# Interface mutations in a minibinder against a DUF5611 domain-containing protein

The target is a DUF5611 domain-containing protein from Thermoplasmata.

Target sequence: MREYKIKKGHNVDLQDLVHKYFGVKGDVEKGFKFNAGAIGIVFIQKKGSSLFIDVEPSREKCSDFSVIRKWNDFLFEATGKTAKERKKELTKI

Starting minibinder: QELLELSSSSRFFSLEELEFFSEILEEFDNGMSEEEAEKYAKKEFKDFSDDFIENFLKFIKKNQ

Predicted structure:
Amino acid sequence: MREYKIKKGHNVDLQDLVHKYFGVKGDVEKGFKFNAGAIGIVFIQKKGSSLFIDVEPSREKCSDFSVIRKWNDFLFEATGKTAKERKKELTKI
Amino acid sequence: QELLELSSSSRFFSLEELEFFSEILEEFDNGMSEEEAEKYAKKEFKDFSDDFIENFLKFIKKNQ
């Protein structure tokens, strides 16, 4: 499980965002798991200014690396931070 | 053939792999040369074969 800090002033309806990218609805404050296809089973929970994510990798074959771009676009919209910025925060902790 | 090796022999991507490859994609989009991105990826992600990383970068470039 990884913690991502949401950028100050970044306001997004995370439930709508999950629905936009993955077609599912759930209570992001209580946390829930969903099937993200080729990405695998994703757990997501928002607690205050933090986003907690875990991924159980897919067992399905995937030759389409576009899932990485989809993942990055989702996390950028969810946190307001690029992958490089998110990595820097993980290495500080 | 090599492109499919990771997906056919194991789980596709861990969260850490998704984040790392996201960073490579961003650097490539922001003007990092293919050569620089390849060296960076090979250094930072030793669990993947050189051939897999090379094919990954070719695929990402084609799909931009």

Every structure and outcome described here is computed, and none rests on a binding measurement.

## The first helix and the loop before it

Trial 1 mutates binder Glu26 to Asn, and the resulting sequence is predicted to bind about as tightly as the incumbent, the best design so far. Glu26, in the binder's first helix, hydrogen bonds to target Asn72 and the backbone of Ala83 and Lys84, and rests against Asn72, Thr82 and Ala83. The shorter Asn keeps only the bond to Asn72. New contacts elsewhere, from binder Leu4 to target Lys61 and binder Phe12 to target Ala38 and Ile39, may offset the loss.

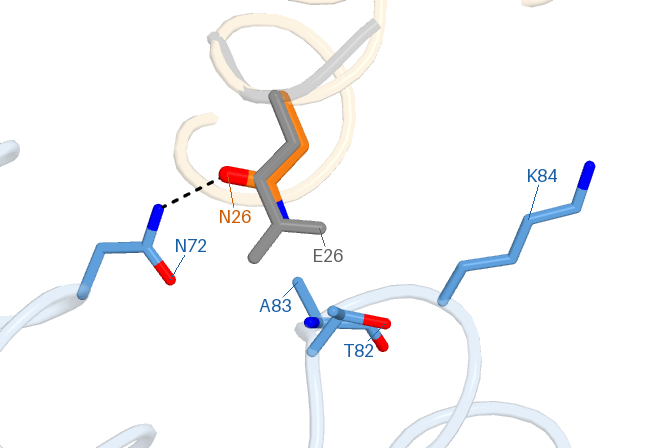
Binder Glu26 to Asn near target Asn72, Thr82, Ala83 and Lys84, with the old side chain gray, the new one orange and target residues blue. The close-ups each come from a single predicted structure, whose polar contacts are dashed; only those that persist from model to model count as bonds in the text.

With Glu26 to Ala, in trial 2, the binder is expected to bind less avidly. Ala makes no lasting target contact, although binder Leu15 gains one with target Tyr4. The contrast with Asn suggests that the hydrogen bond to target Asn72 is the useful feature of this position.

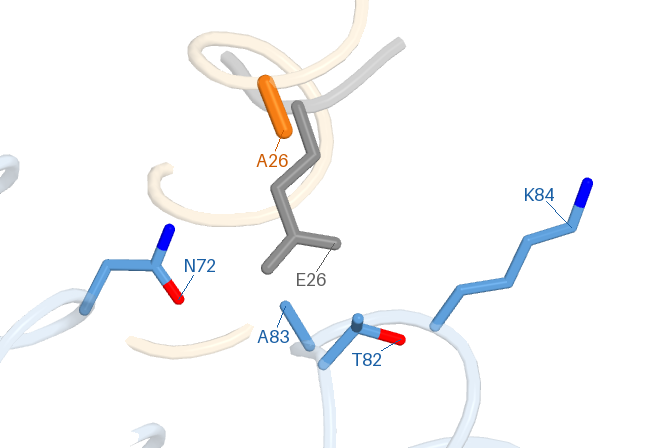
Binder Glu26 to Ala near target Asn72, Thr82, Ala83 and Lys84.

Trial 3 pairs Phe12 to Tyr with Leu25 to Tyr, and the prediction flags little change in affinity. In the binder's opening loop, Phe12 only grazes target Pro57 and Ser58, whereas Tyr lies against both and Arg59. Tyr25 adds target Ile68 to the Arg69 contact that Leu makes. The extra contact brings the pair no evident benefit.

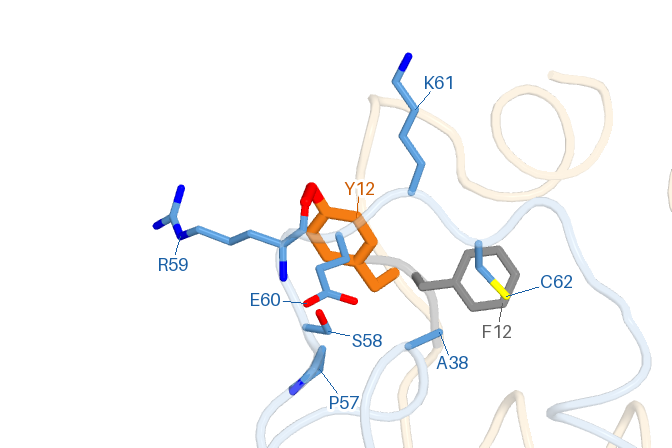
Binder Phe12 to Tyr beside target Ala38 and the stretch from Pro57 to Cys62.

Following Leu25 to Met, in trial 4, the target is predicted to be bound about as well as by the incumbent. The flexible Met also reaches both target Ile68 and Arg69, so extending this hydrophobic contact appears tolerated but unrewarded.

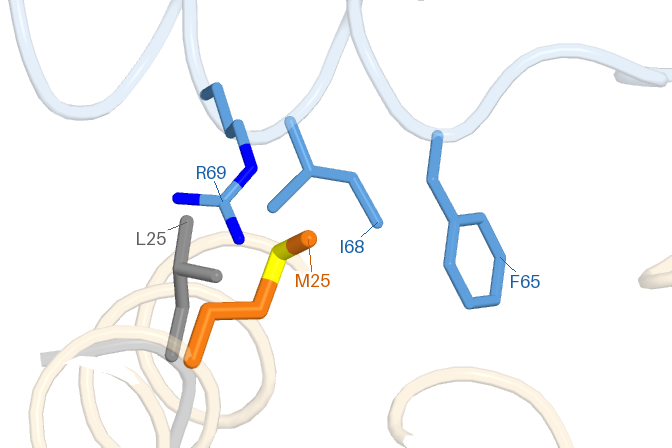
Binder Leu25 to Met near target Phe65, Ile68 and Arg69.

## The third helix and the region of target Trp71

In trial 5, the sequence containing Phe52 to Ile binds with essentially unchanged predicted tightness. Neither side chain at this position in the binder's third helix holds a contact with the target, which probably explains the indifference. Binder Glu23 stops resting against target Lys84, without apparent cost.

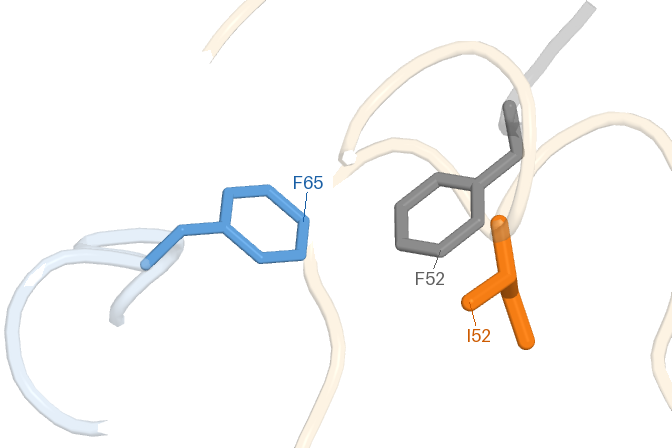
Binder Phe52 to Ile near target Phe65.

With Phe12 to Trp and Glu19 to Trp, in trial 6, the binder is expected to bind far less avidly. No reliable arrangement of the complex emerges, so the new contacts are unknown. The original Glu19, in the first helix, lies against target Tyr4, hydrogen bonds to Trp71 and forms a salt bridge with Arg86. Trp cannot supply that negative charge, but this trial cannot separate the two mutations.

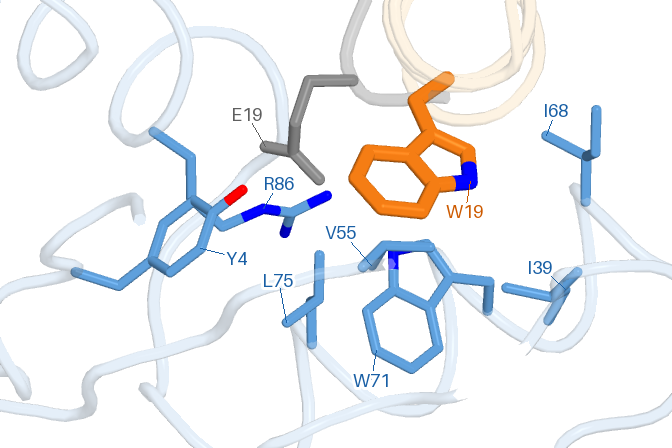
Binder Glu19 to Trp among target Tyr4, Trp71, Leu75 and Arg86.

Trial 7 tests Glu19 to Tyr alone, and the prediction flags a large loss of affinity. Again the binder cannot be placed with confidence. An aromatic ring here probably removes the pairing with target Arg86 and may crowd the site beside Trp71. Position 19 could therefore account for the previous result too, leaving the effect of Trp12 unresolved.

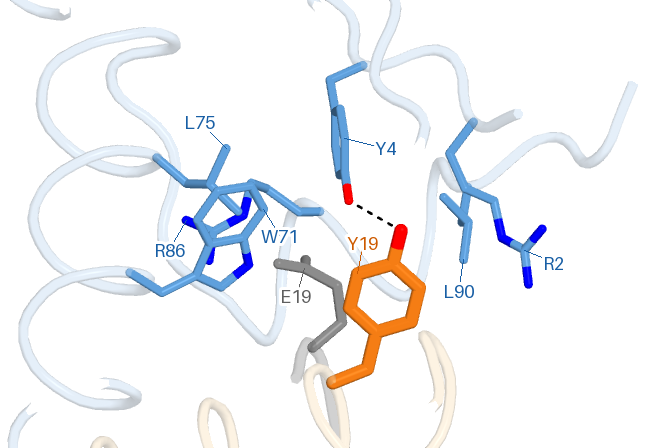
Binder Glu19 to Tyr among target Arg2, Tyr4, Trp71 and Arg86.

## The region of target Phe65 and the binder's C-terminus

Following Leu25 to Ile and Phe59 to Trp, in trial 8, the target is predicted to be bound about as well as by the incumbent. Ile25 touches target Ile68 and Arg69, as Tyr and Met do. In the third helix, Trp59 keeps the contact that Phe makes with target Phe65 and extends to Ser66. Binder Glu23 loses its contact with target Lys84. Once more, larger contact patches yield no net gain.

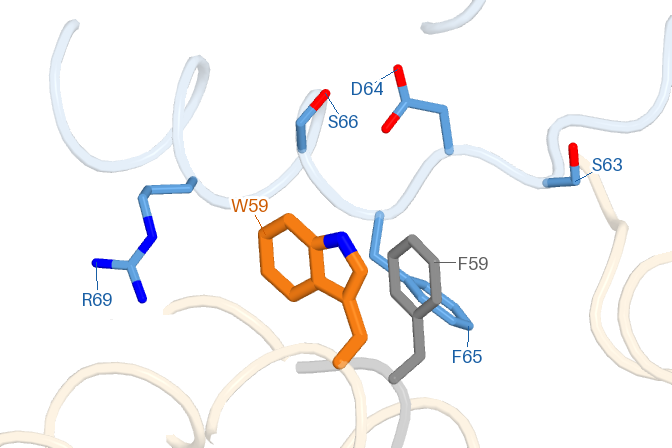
Binder Phe59 to Trp near target Ser63, Asp64, Phe65, Ser66 and Arg69.

In trial 9, the sequence containing Gln64 to Ala has about the same computed affinity as the incumbent. This last binder residue has no persistent target contact in either form, consistent with a dispensable side chain. The contact between binder Glu23 and target Lys84 again lapses.

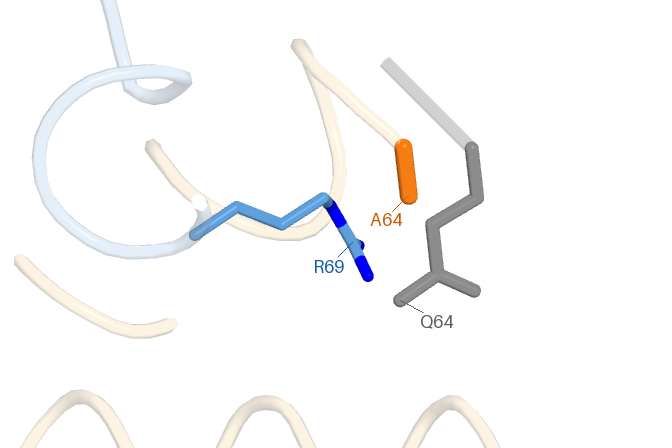
Binder Gln64 to Ala near target Arg69.

With Glu16 to Gln and Phe59 to Thr, in trial 10, the binder is expected to bind much as before. Glu16, in the first helix, only brushes target Arg2, and the neutral Gln has no stable contact. The small Thr59 still meets target Phe65, while binder Glu23 again leaves target Lys84. In this combination, an aromatic ring at position 59 appears unnecessary.

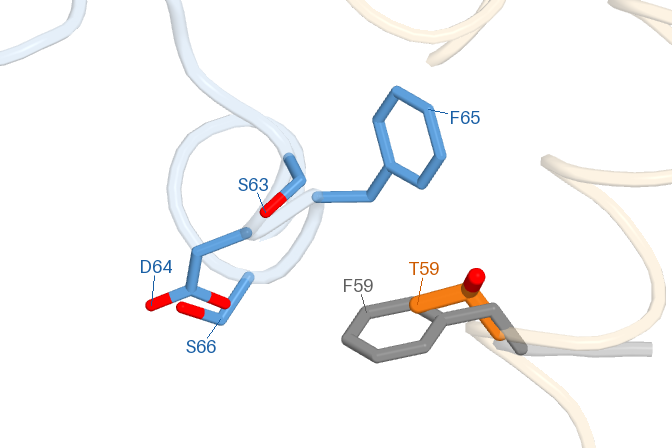
Binder Phe59 to Thr near target Ser63, Asp64, Phe65 and Ser66.

## The end of the first helix and its neighbours

Trial 11 mutates Glu27 to Met, and the prediction flags little effect on affinity. The salt bridge from Glu27 to target Lys84 disappears, and Met forms nothing in its place. This ion pair may be worth little because water competes for both charges.

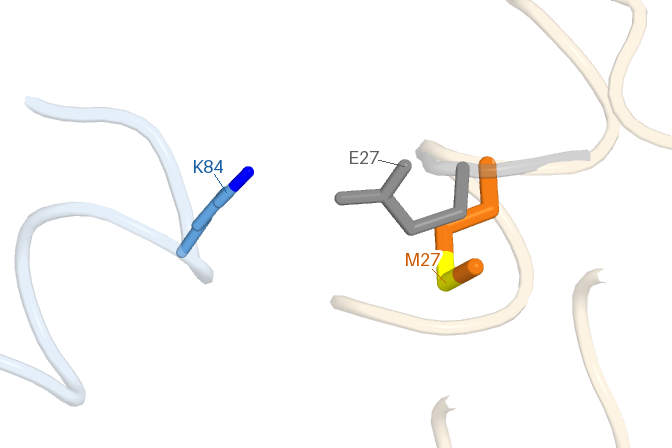
Binder Glu27 to Met near target Lys84.

Following Asn30 to Lys, in trial 12, the target is predicted to be bound better than by the incumbent. Neither residue, at the end of the first helix, makes a sustained target contact. Elsewhere, binder Phe12 settles against target Ala38 and Ile39, and binder Glu26 stops packing against target Asn72. The same Phe12 contacts appear in trial 1 without a net gain, so the contacts do not clearly explain the result. The Lys30 design becomes the incumbent.

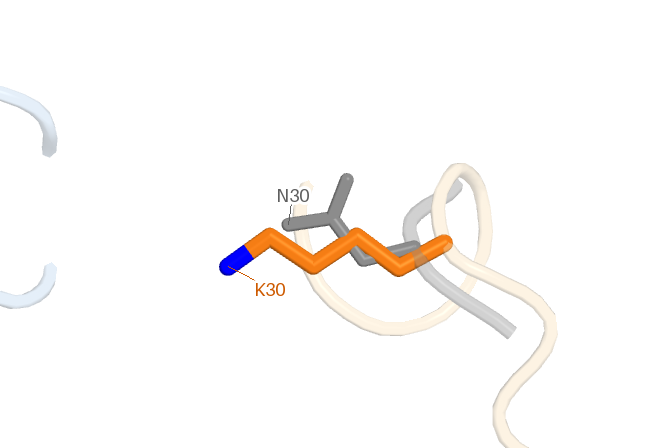
Binder Asn30 to Lys, with no target residue close enough to be drawn.

In trial 13, the sequence containing Phe59 to Trp, now on the Lys30 background, is predicted to bind more loosely. Like Phe, Trp touches target Phe65. Binder Phe13 gains a contact with target Phe65, and binder Glu26 again rests on target Asn72. However, binder Phe12 loses target Ala38 and Ile39, along with its backbone hydrogen bond to Ser58. That loosening of the loop may explain the decline. Trp59 is tolerated alongside Ile25 in trial 8, so its effect seems to depend on context.

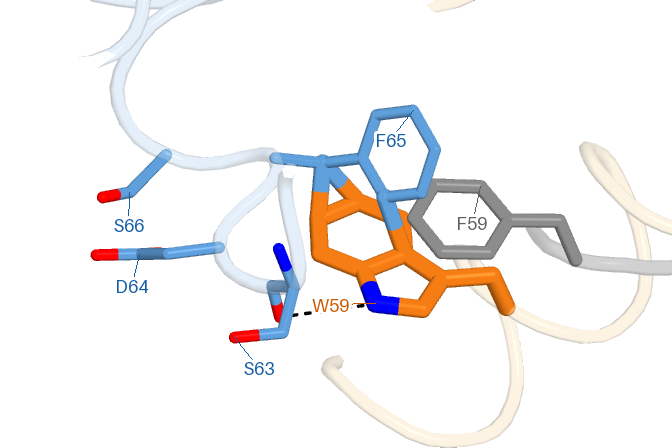
Binder Phe59 to Trp near target Ser63, Asp64, Phe65 and Ser66.

## The opening loop and the face of the first helix

With Ser10 to Gly, in trial 14, the binder is expected to bind more avidly. Both residues only skim target Arg59, but the surrounding contacts shift. Binder Arg11 hydrogen bonds to the backbone of target Pro57, binder Leu3 meets target Phe65, and binder Leu18 meets target Ile39. Packing is lost between binder Phe12 and target Ser58, and between binder Phe13 and target Ile68. Gly permits backbone angles that other residues disfavor, which may let the loop fit better. Gly10 joins Lys30 in the incumbent.

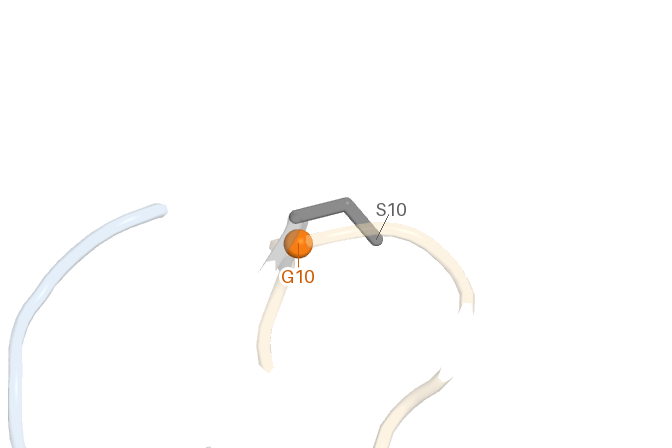
Binder Ser10 to Gly, with no target residue close enough to be drawn.

Trial 15 mutates Leu15 to Met, and the prediction flags roughly unchanged affinity. Leu15, early in the first helix, lies against target Arg2, Tyr4, Ile53, Val55 and Trp71. Met trades Trp71 for Asp54 and keeps the rest. Target Ile68 also exchanges binder Leu3 for binder Phe13. Either aliphatic side chain appears to suit this largely hydrophobic patch, and Leu stays.

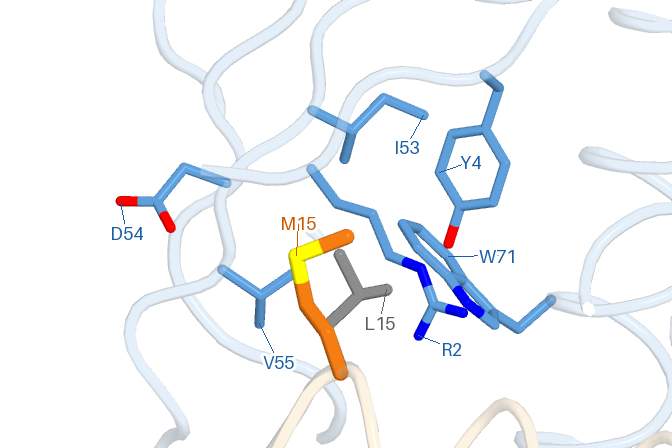
Binder Leu15 to Met among target Arg2, Tyr4, Ile53, Asp54, Val55 and Trp71.

Following Leu4 to Gln and Glu26 to Asp, in trial 16, the target is predicted to be bound better than by the incumbent. In the opening loop, Gln4 keeps Leu's contact with target Lys61, and its amide adds hydrogen bonds to the backbone of Glu60 and Cys62. Asp26 retains the bond to target Asn72 but, being shorter, gives up Thr82 and Ala83. Elsewhere, binder Glu2 reaches target Lys61, binder Phe13 regains target Ile68, and binder Glu27 loses its salt bridge to target Lys84. The new backbone bonds are a plausible source of the gain, though neither mutation is tested alone. Both are carried forward.

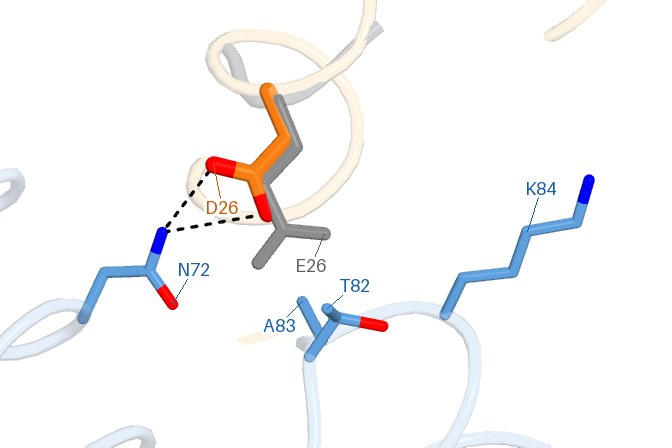
Binder Glu26 to Asp near target Asn72, Thr82, Ala83 and Lys84.

## The complete interface

The best design overall carries Leu4 to Gln, Ser10 to Gly, Glu26 to Asp and Asn30 to Lys. It is predicted to bind far better than the starting design, with a confidently modelled interface.

Final sequence: QELQELSSSGRFFSLEELEFFSEILDEFDKGMSEEEAEKYAKKEFKDFSDDFIENFLKFIKKNQ

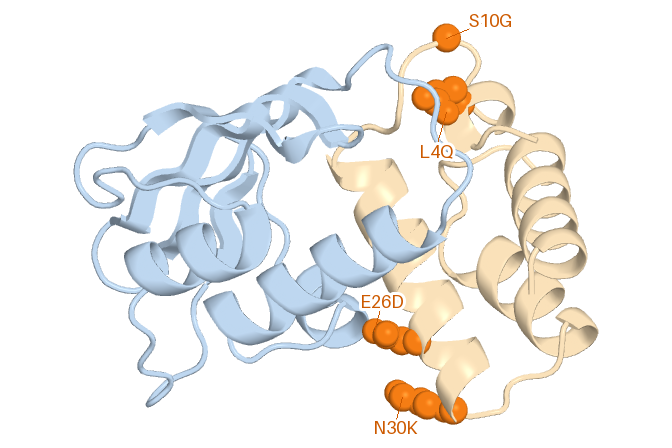
The final complex, with the target pale blue, the binder pale orange and the side chains that differ from the start as orange spheres.

The predictions favor a binder that covers the target's hydrophobic surface and engages the polar groups around it. Binder Phe12, Phe13, Leu15, Leu18 and Phe21 together cover target Ile39, Ile53, Val55, Ile68 and Trp71, while binder Leu3, Phe56, Phe59 and Ile60 surround target Phe65. Many of these positions are untested, so their role is inferred from contacts.

Among polar positions, the predictions favor Glu at binder position 19, facing target Arg86, and a hydrogen-bonding side chain at 26 for target Asn72, whether Glu, Asn or Asp. They favor Gly10 in an opening loop that bonds to the target backbone between Pro57 and Cys62, Gln4 in combination with Asp26, and Lys30 for reasons that remain unclear. Binder positions 25, 27, 52 and 64 tolerate the substitutions tried. The predictions argue against an aromatic residue at 19, Ala at 26 and, on the Lys30 background, Trp at 59.